Interviewer: The target is a lipocalin-like domain-containing protein from Flavobacteriaceae: MKNIKYLFVFLFSVLLSTSCNNDDDNSSDSNDSALIGSWEASDEDEGIEFSIMLTFNSNNSGTLVVESTFDGETETESDNFTWSTSGNKLTIQSSSEPPSILTYSISGNKLTITDEDGDPTILTKV

The starting nanobody, numbered sequentially rather than by antibody convention: QVQLQESGGGLVQAGGSLRLSCAASGHTSSIKSVGWFRQAPGKEREFVGAIITFLGFTSYADSVKDRFTISRDNAKNTVYLEMNNLKPEDTAVYYCAAIVRKIWYPPFEELYDYWGQGTQVTVSS

Designer: Every structure and outcome here is computed, and none has been confirmed by experiment.

Interviewer: The binder's Phe54 rests on target Ile113, Asp115 and Thr121, and its Ser59 on target Phe8. What would you expect F54K with S59Y to do to binding?

Designer: Probably weaken it greatly. No reliable pose emerges. Lysine may suit that partly greasy patch poorly, though either swap could be responsible.

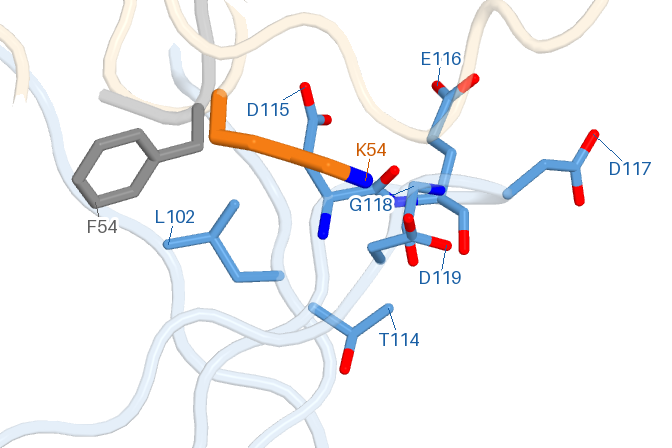
F54K, overlaid on the earlier pose near target Leu102 and Asp115, with the old side chain gray, the new orange and target residues blue. The close-ups each come from a single predicted structure, whose polar contacts are dashed; the text follows the consensus of the predictions, so the two can differ.

Interviewer: Binder Ser29 touches target Gly118 and hydrogen-bonds to Asp119; Ile103 meets target Ala41, Ile52 and Thr121; Tyr105 meets target Phe8, Val66 and Glu77. Would S29G, I103P and Y105W together beat the incumbent?

Designer: Most likely, yes, and this mutant takes over. Gly29 keeps the backbone bond, and Pro103 retains only Thr121. Trp105 covers target Leu64 and Val66 and hydrogen-bonds to Glu77. Its larger ring and NH donor may suit that mixed surface, but no swap is isolated.

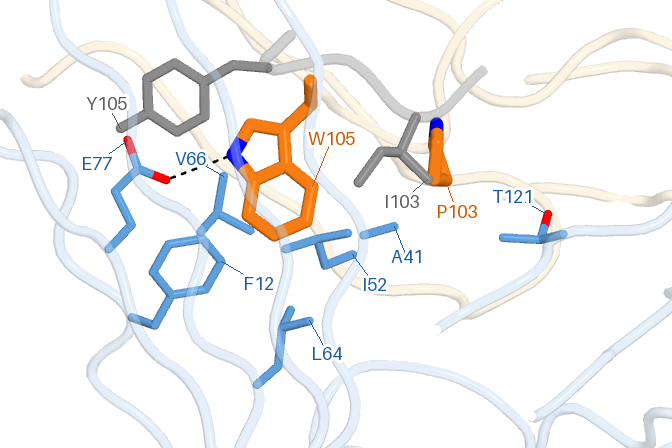
Y105W and I103P near target Leu64, Val66, Glu77 and Thr121.

Interviewer: Binder Ser59 now also bonds to target Glu77, and Pro107 lies against target Tyr6. Do S59E, W105Y and P107S hurt binding?

Designer: Yes, badly, in the prediction, leaving no trustworthy pose. Glu59 might repel Glu77, while Trp105's contacts are also at stake.

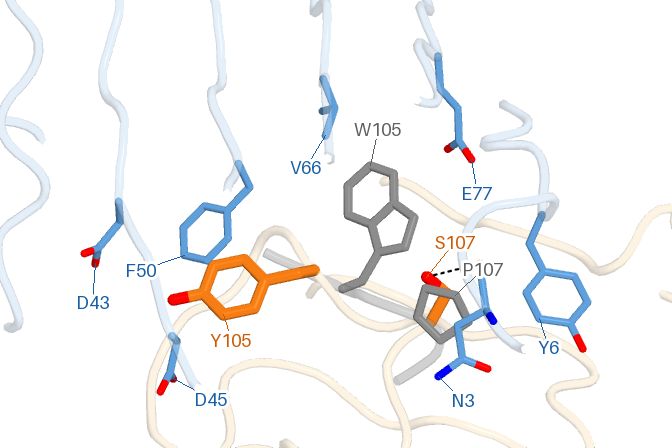
W105Y and P107S near target Tyr6, Val66 and Glu77.

Interviewer: Binder Ile52 grazes the target's own Ile52, Gly56 brushes target Ser94, Glu97 and Ser100, and Glu110 meets target Lys2. With I52Y, G56N and E110G, does the binder become less sticky?

Designer: Yes, it is predicted to be far less sticky. Asn56 bonds to Ser100, but Tyr52 and Gly110 hold nothing steadily. The binder shifts and loses backbone bonds to target Asp119 and Pro120, perhaps to accommodate the added bulk.

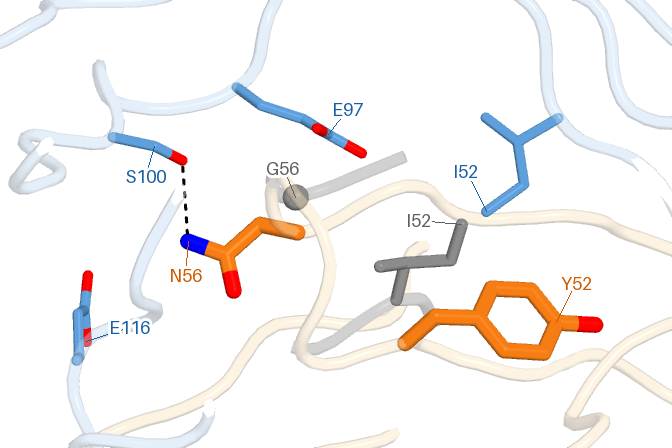
G56N and I52Y near target Ile52, Glu97 and Ser100.

Interviewer: Binder Phe57 sits against target Leu64, Asp79, Phe81, Ile92 and Ser94. Is it true that F57N, with S59N at the Glu77 contact, leaves binding unaffected?

Designer: No, predicted binding drops sharply, and the placement becomes uncertain. A small polar amide probably cannot replace a ring on that largely hydrophobic surface.

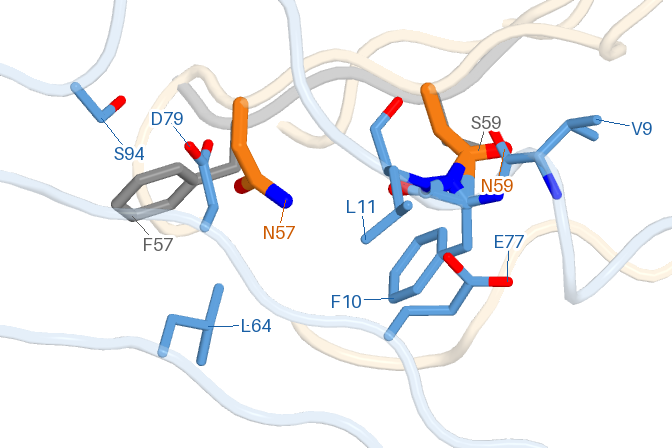
F57N and S59N near target Leu64, Glu77 and Asp79.

Interviewer: Binder Leu55's backbone bonds to target Ser100; Phe108 touches target Ile4, Tyr6 and Ile48; Leu111 touches target Asp45, Glu46 and Phe50. Is the L55F, F108Y, L111F mutant worse than the incumbent?

Designer: Yes, it is modelled as worse. Phe55 reaches a hydrophobic cluster including target Leu64, Ile92 and Leu102, and Phe111 meets target Ile48 and Phe50. But the pose moves, Tyr108 makes only glancing contact, and binder Phe57 loses target Phe81, Ile92 and Ser94. Filling one pocket may cost packing nearby.

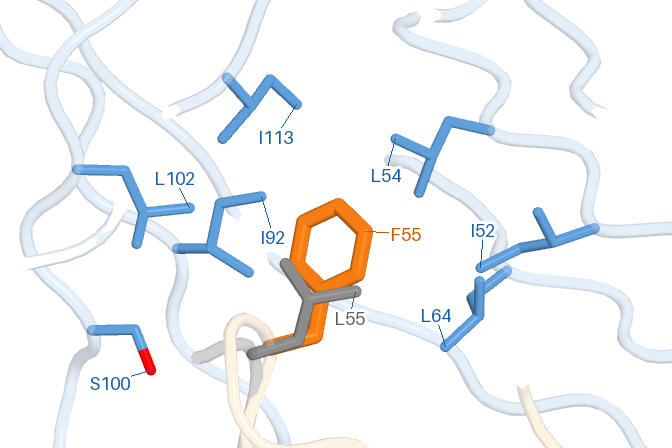
L55F among target Leu64, Ile92, Leu102 and Ile113.

Interviewer: Binder Phe54 covers target Leu102, Ile113, Asp115 and Thr121, Leu55 bonds to target Ser100, and Pro107 touches target Tyr6. What should F54L, L55I and P107Y do?

Designer: Probably weaken binding considerably. Leu54 loses Asp115, Ile55 trades its bond for packing on target Leu64 and Ile92, and Tyr107 bonds to target Glu77. The binder moves, and its CDR1 loop loses hydrogen bonds, which may outweigh those gains.

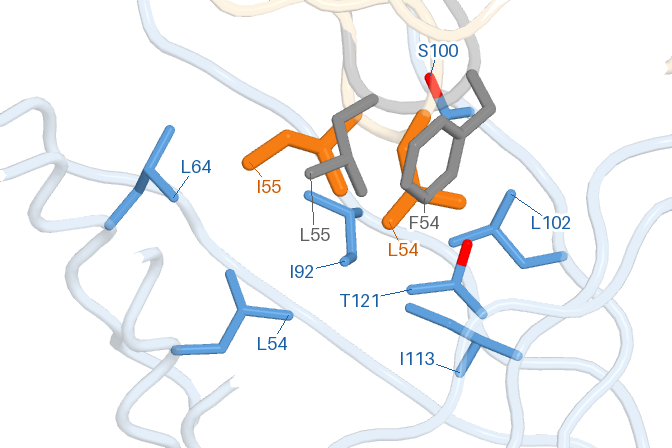
F54L and L55I near target Leu64, Leu102 and Ile113.

Interviewer: Take G56H, F57Y and S59A, where the binder skims target Ser94, Glu97 and Ser100, covers the Leu64 patch and bonds to Glu77. Would that beat the incumbent?

Designer: Probably not; it should fall far short. In a shifted pose, His56 and Ala59 hardly engage, and Tyr57 keeps only Leu64. Its hydroxyl may fit that patch poorly, and alanine cannot replace serine's bond.

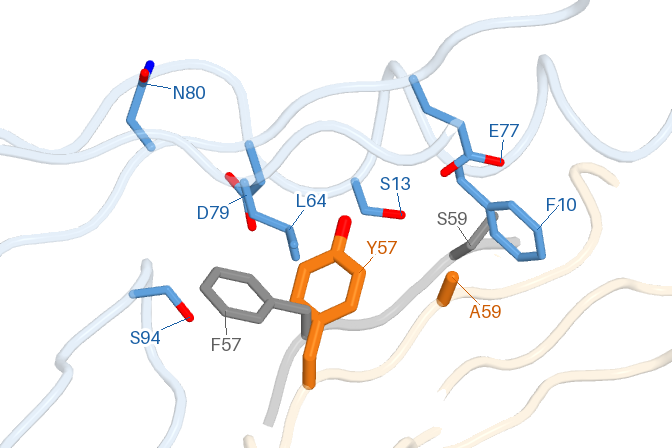
F57Y and S59A near target Leu64, Glu77 and Asp79.

Interviewer: Binder His27 grazes target Asp119, and Phe54 covers the target's Ile113 patch. Does H27F with F54E hurt binding?

Designer: Yes, the predicted damage is large, with no dependable pose. Glutamate would put a charge against hydrophobic residues and beside target Asp115, a plausible cause.

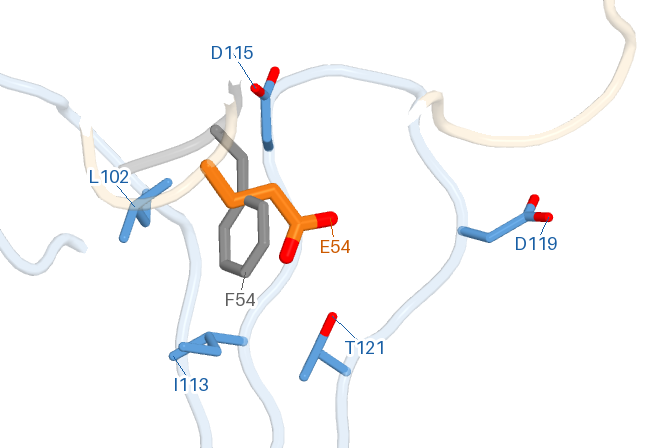
F54E, overlaid on the earlier pose near target Leu102, Ile113 and Asp115.

Interviewer: Binder Pro106 has no consistent partner. With P106S, does the binder become less sticky?

Designer: No, it is predicted to be stickier, and becomes the incumbent. Ser106 hydrogen-bonds to target Ser68. The pose adjusts: binder Leu55 gains target Leu64 and Trp105 gains target Glu75, while Ser59's bond to Glu77 becomes simple packing. This lone swap earns the credit, perhaps through its hydroxyl, a freer backbone, or both.

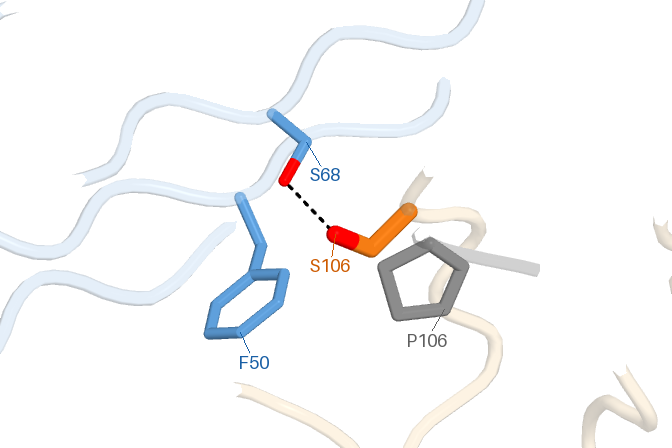
P106S near target Phe50 and Ser68.

Interviewer: Binder Pro103 now lacks a steady contact. Is it true that P103T leaves binding unaffected?

Designer: Yes, essentially unaffected in the prediction, so the incumbent stays. Thr103 touches target Phe50, apparently too little to matter alone.

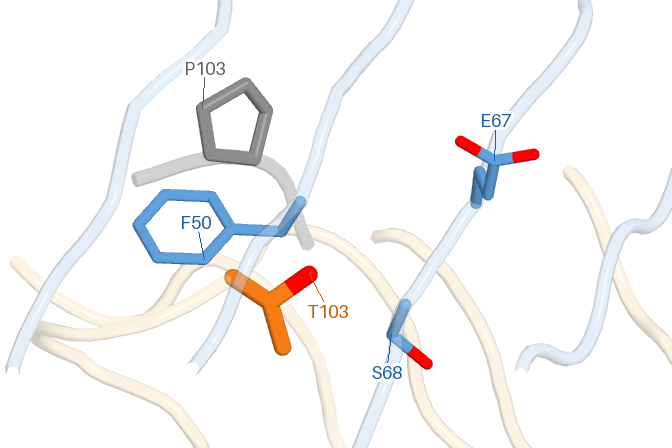
P103T near target Phe50, with the old binder overlaid on the new pose.

Interviewer: Binder Ser30 brushes target Asp119, Phe54 covers target Ile113, Asp115 and Thr121, and Leu55 holds target Leu64 and Ser100. Is the S30I, F54L, L55I mutant worse?

Designer: Yes, far worse as modelled. Ile30 and Ile55 keep the same partners, and Leu54 even adds target Leu102 and Thr114, so contacts don't explain it. Both mutants pairing F54L with L55I fare badly, suggesting that side-chain shape matters here.

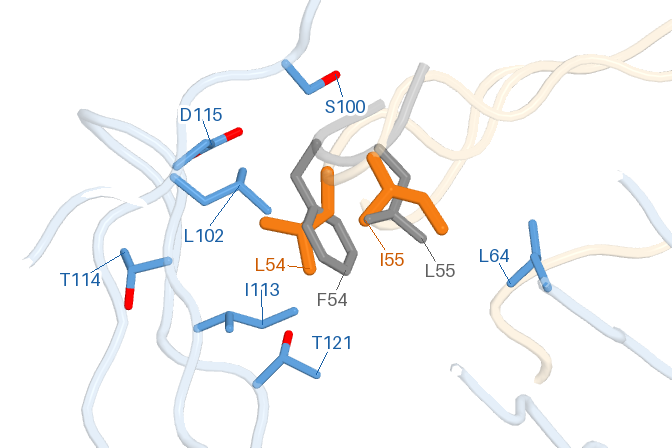
F54L and L55I near target Leu64, Ser100, Leu102 and Ile113.

Interviewer: Neither binder Val100 nor Pro103 touches the target steadily. What would you expect from V100T with P103T?

Designer: Probably stronger binding, and both swaps carry forward. Thr103 meets target Phe50, while Thr100 finds no steady partner. Binder Leu55 and Gly56 gain backbone bonds to target Ser94, and Gly56 to Ser96 too. Since P103T alone is neutral, V100T seems to contribute, alone or jointly, perhaps by influencing loop shape.

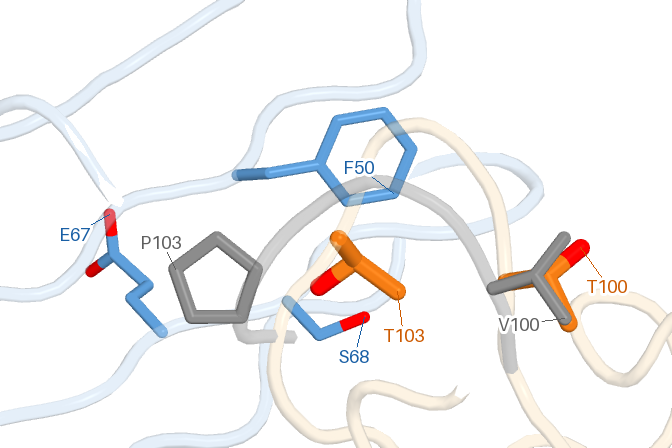
P103T and V100T with target Phe50, Glu67 and Ser68, the old binder overlaid on the new pose.

Interviewer: Besides those Gly56 bonds, binder Ser59 touches target Glu77 and Thr103 touches target Phe50. Would G56R, S59R and T103V beat the incumbent?

Designer: Probably not; it is expected to trail badly. Arg59 forms salt bridges with target Glu77 and Asp79, and Val103 keeps Phe50. However, Arg56 merely rests on target Glu97, and the shifted binder loses its bonds to Ser94 and Ser96. That close approach may require glycine.

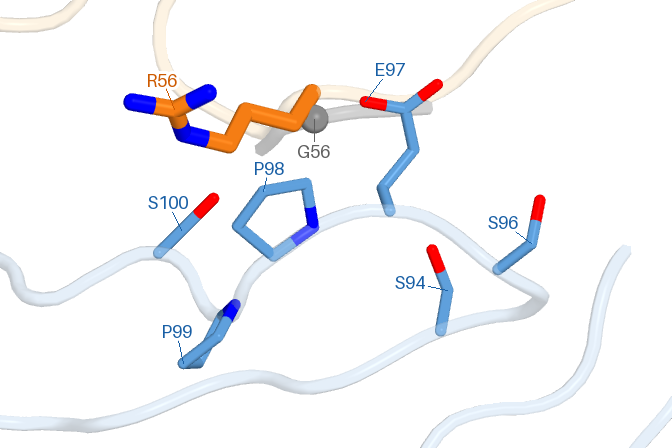
G56R beside target Ser94, Ser96 and Glu97.

Interviewer: At the binder's contacts with target Asp119, Glu77 and Phe50, respectively, do S30Y, S59T and T103Q hurt binding?

Designer: Yes, the prediction says they do. Each keeps its partner, Tyr30 more closely than serine did. Yet binder Leu55 loses its bond to target Ser94, and Gly56 its bonds to Ser96, which may account for the drop.

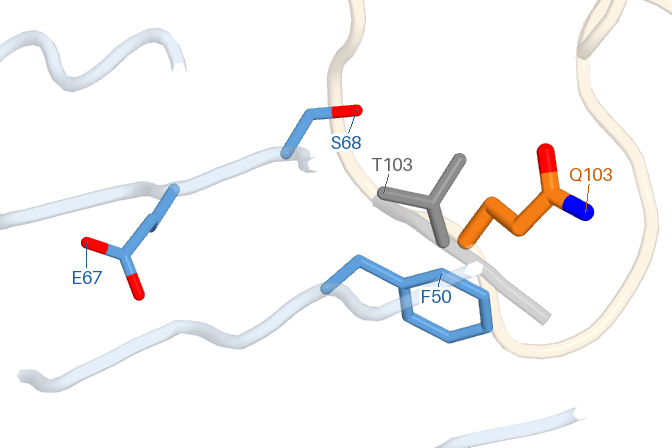
T103Q near target Phe50, Glu67 and Ser68.

Interviewer: Binder Gly29 bonds to target Asp119, Gly56 to target Ser94 and Ser96, and Phe108 spans target Thr69, Phe70, Glu73 and Glu75. With G29K, G56F and F108I, is the binder less sticky?

Designer: Yes, much less, by prediction. Lys29 keeps its bond and touches target Asp117, but Ile108 retains only Phe70. Phe56 leans on target Glu97 and Ser100 as the pose shifts and the CDR2 loop loses backbone bonds. Crowding at 56 and lost coverage at 108 could both contribute.

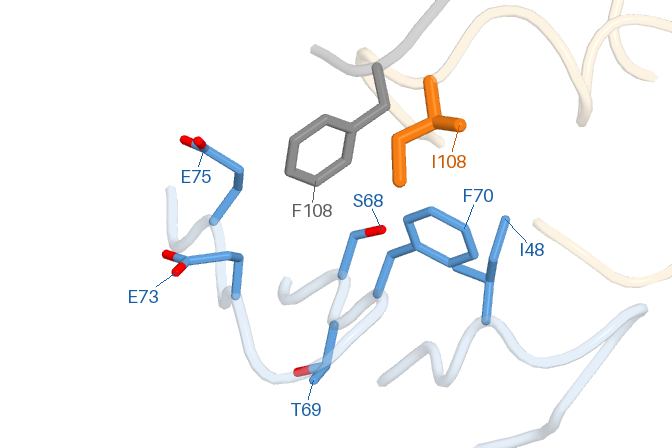
F108I near target Thr69, Phe70, Glu73 and Glu75.

Interviewer: Which design comes out best?

Designer: The one carrying S29G, V100T, I103T, Y105W and P106S, predicted to bind far better than the start, with a confidently modelled interface: QVQLQESGGGLVQAGGSLRLSCAASGHTGSIKSVGWFRQAPGKEREFVGAIITFLGFTSYADSVKDRFTISRDNAKNTVYLEMNNLKPEDTAVYYCAAITRKTWWSPFEELYDYWGQGTQVTVSS

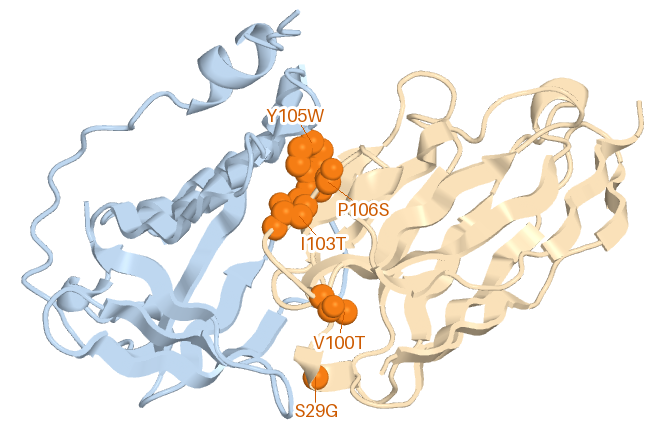
The final complex, target pale blue and binder pale orange, with changed side chains as orange spheres.

Interviewer: What does this target want from a binder?

Designer: The predictions favor a close-fitting CDR2: Phe54 on target Leu102 and Ile113, Leu55 and Phe57 on target Leu64, Gly56 bonding through its backbone to target Ser94 and Ser96, and a small Ser59 beside target Glu77. In CDR1, Gly29 keeps a backbone bond to target Asp119.

In CDR3, they favor broad rings: Trp104 on target Phe50, Trp105 across target Val66 and Glu77, and Phe108 on target Phe70. Small hydroxyl residues accompany them, with Ser106 bonding to target Ser68 and threonines paired at 100 and 103.

They disfavor charge or leucine at binder position 54, bulk at 56, and polar groups at 57, although those lessons come from combined swaps. Even on this acidic target, new salt bridges appear not to repay the loss of backbone hydrogen bonds.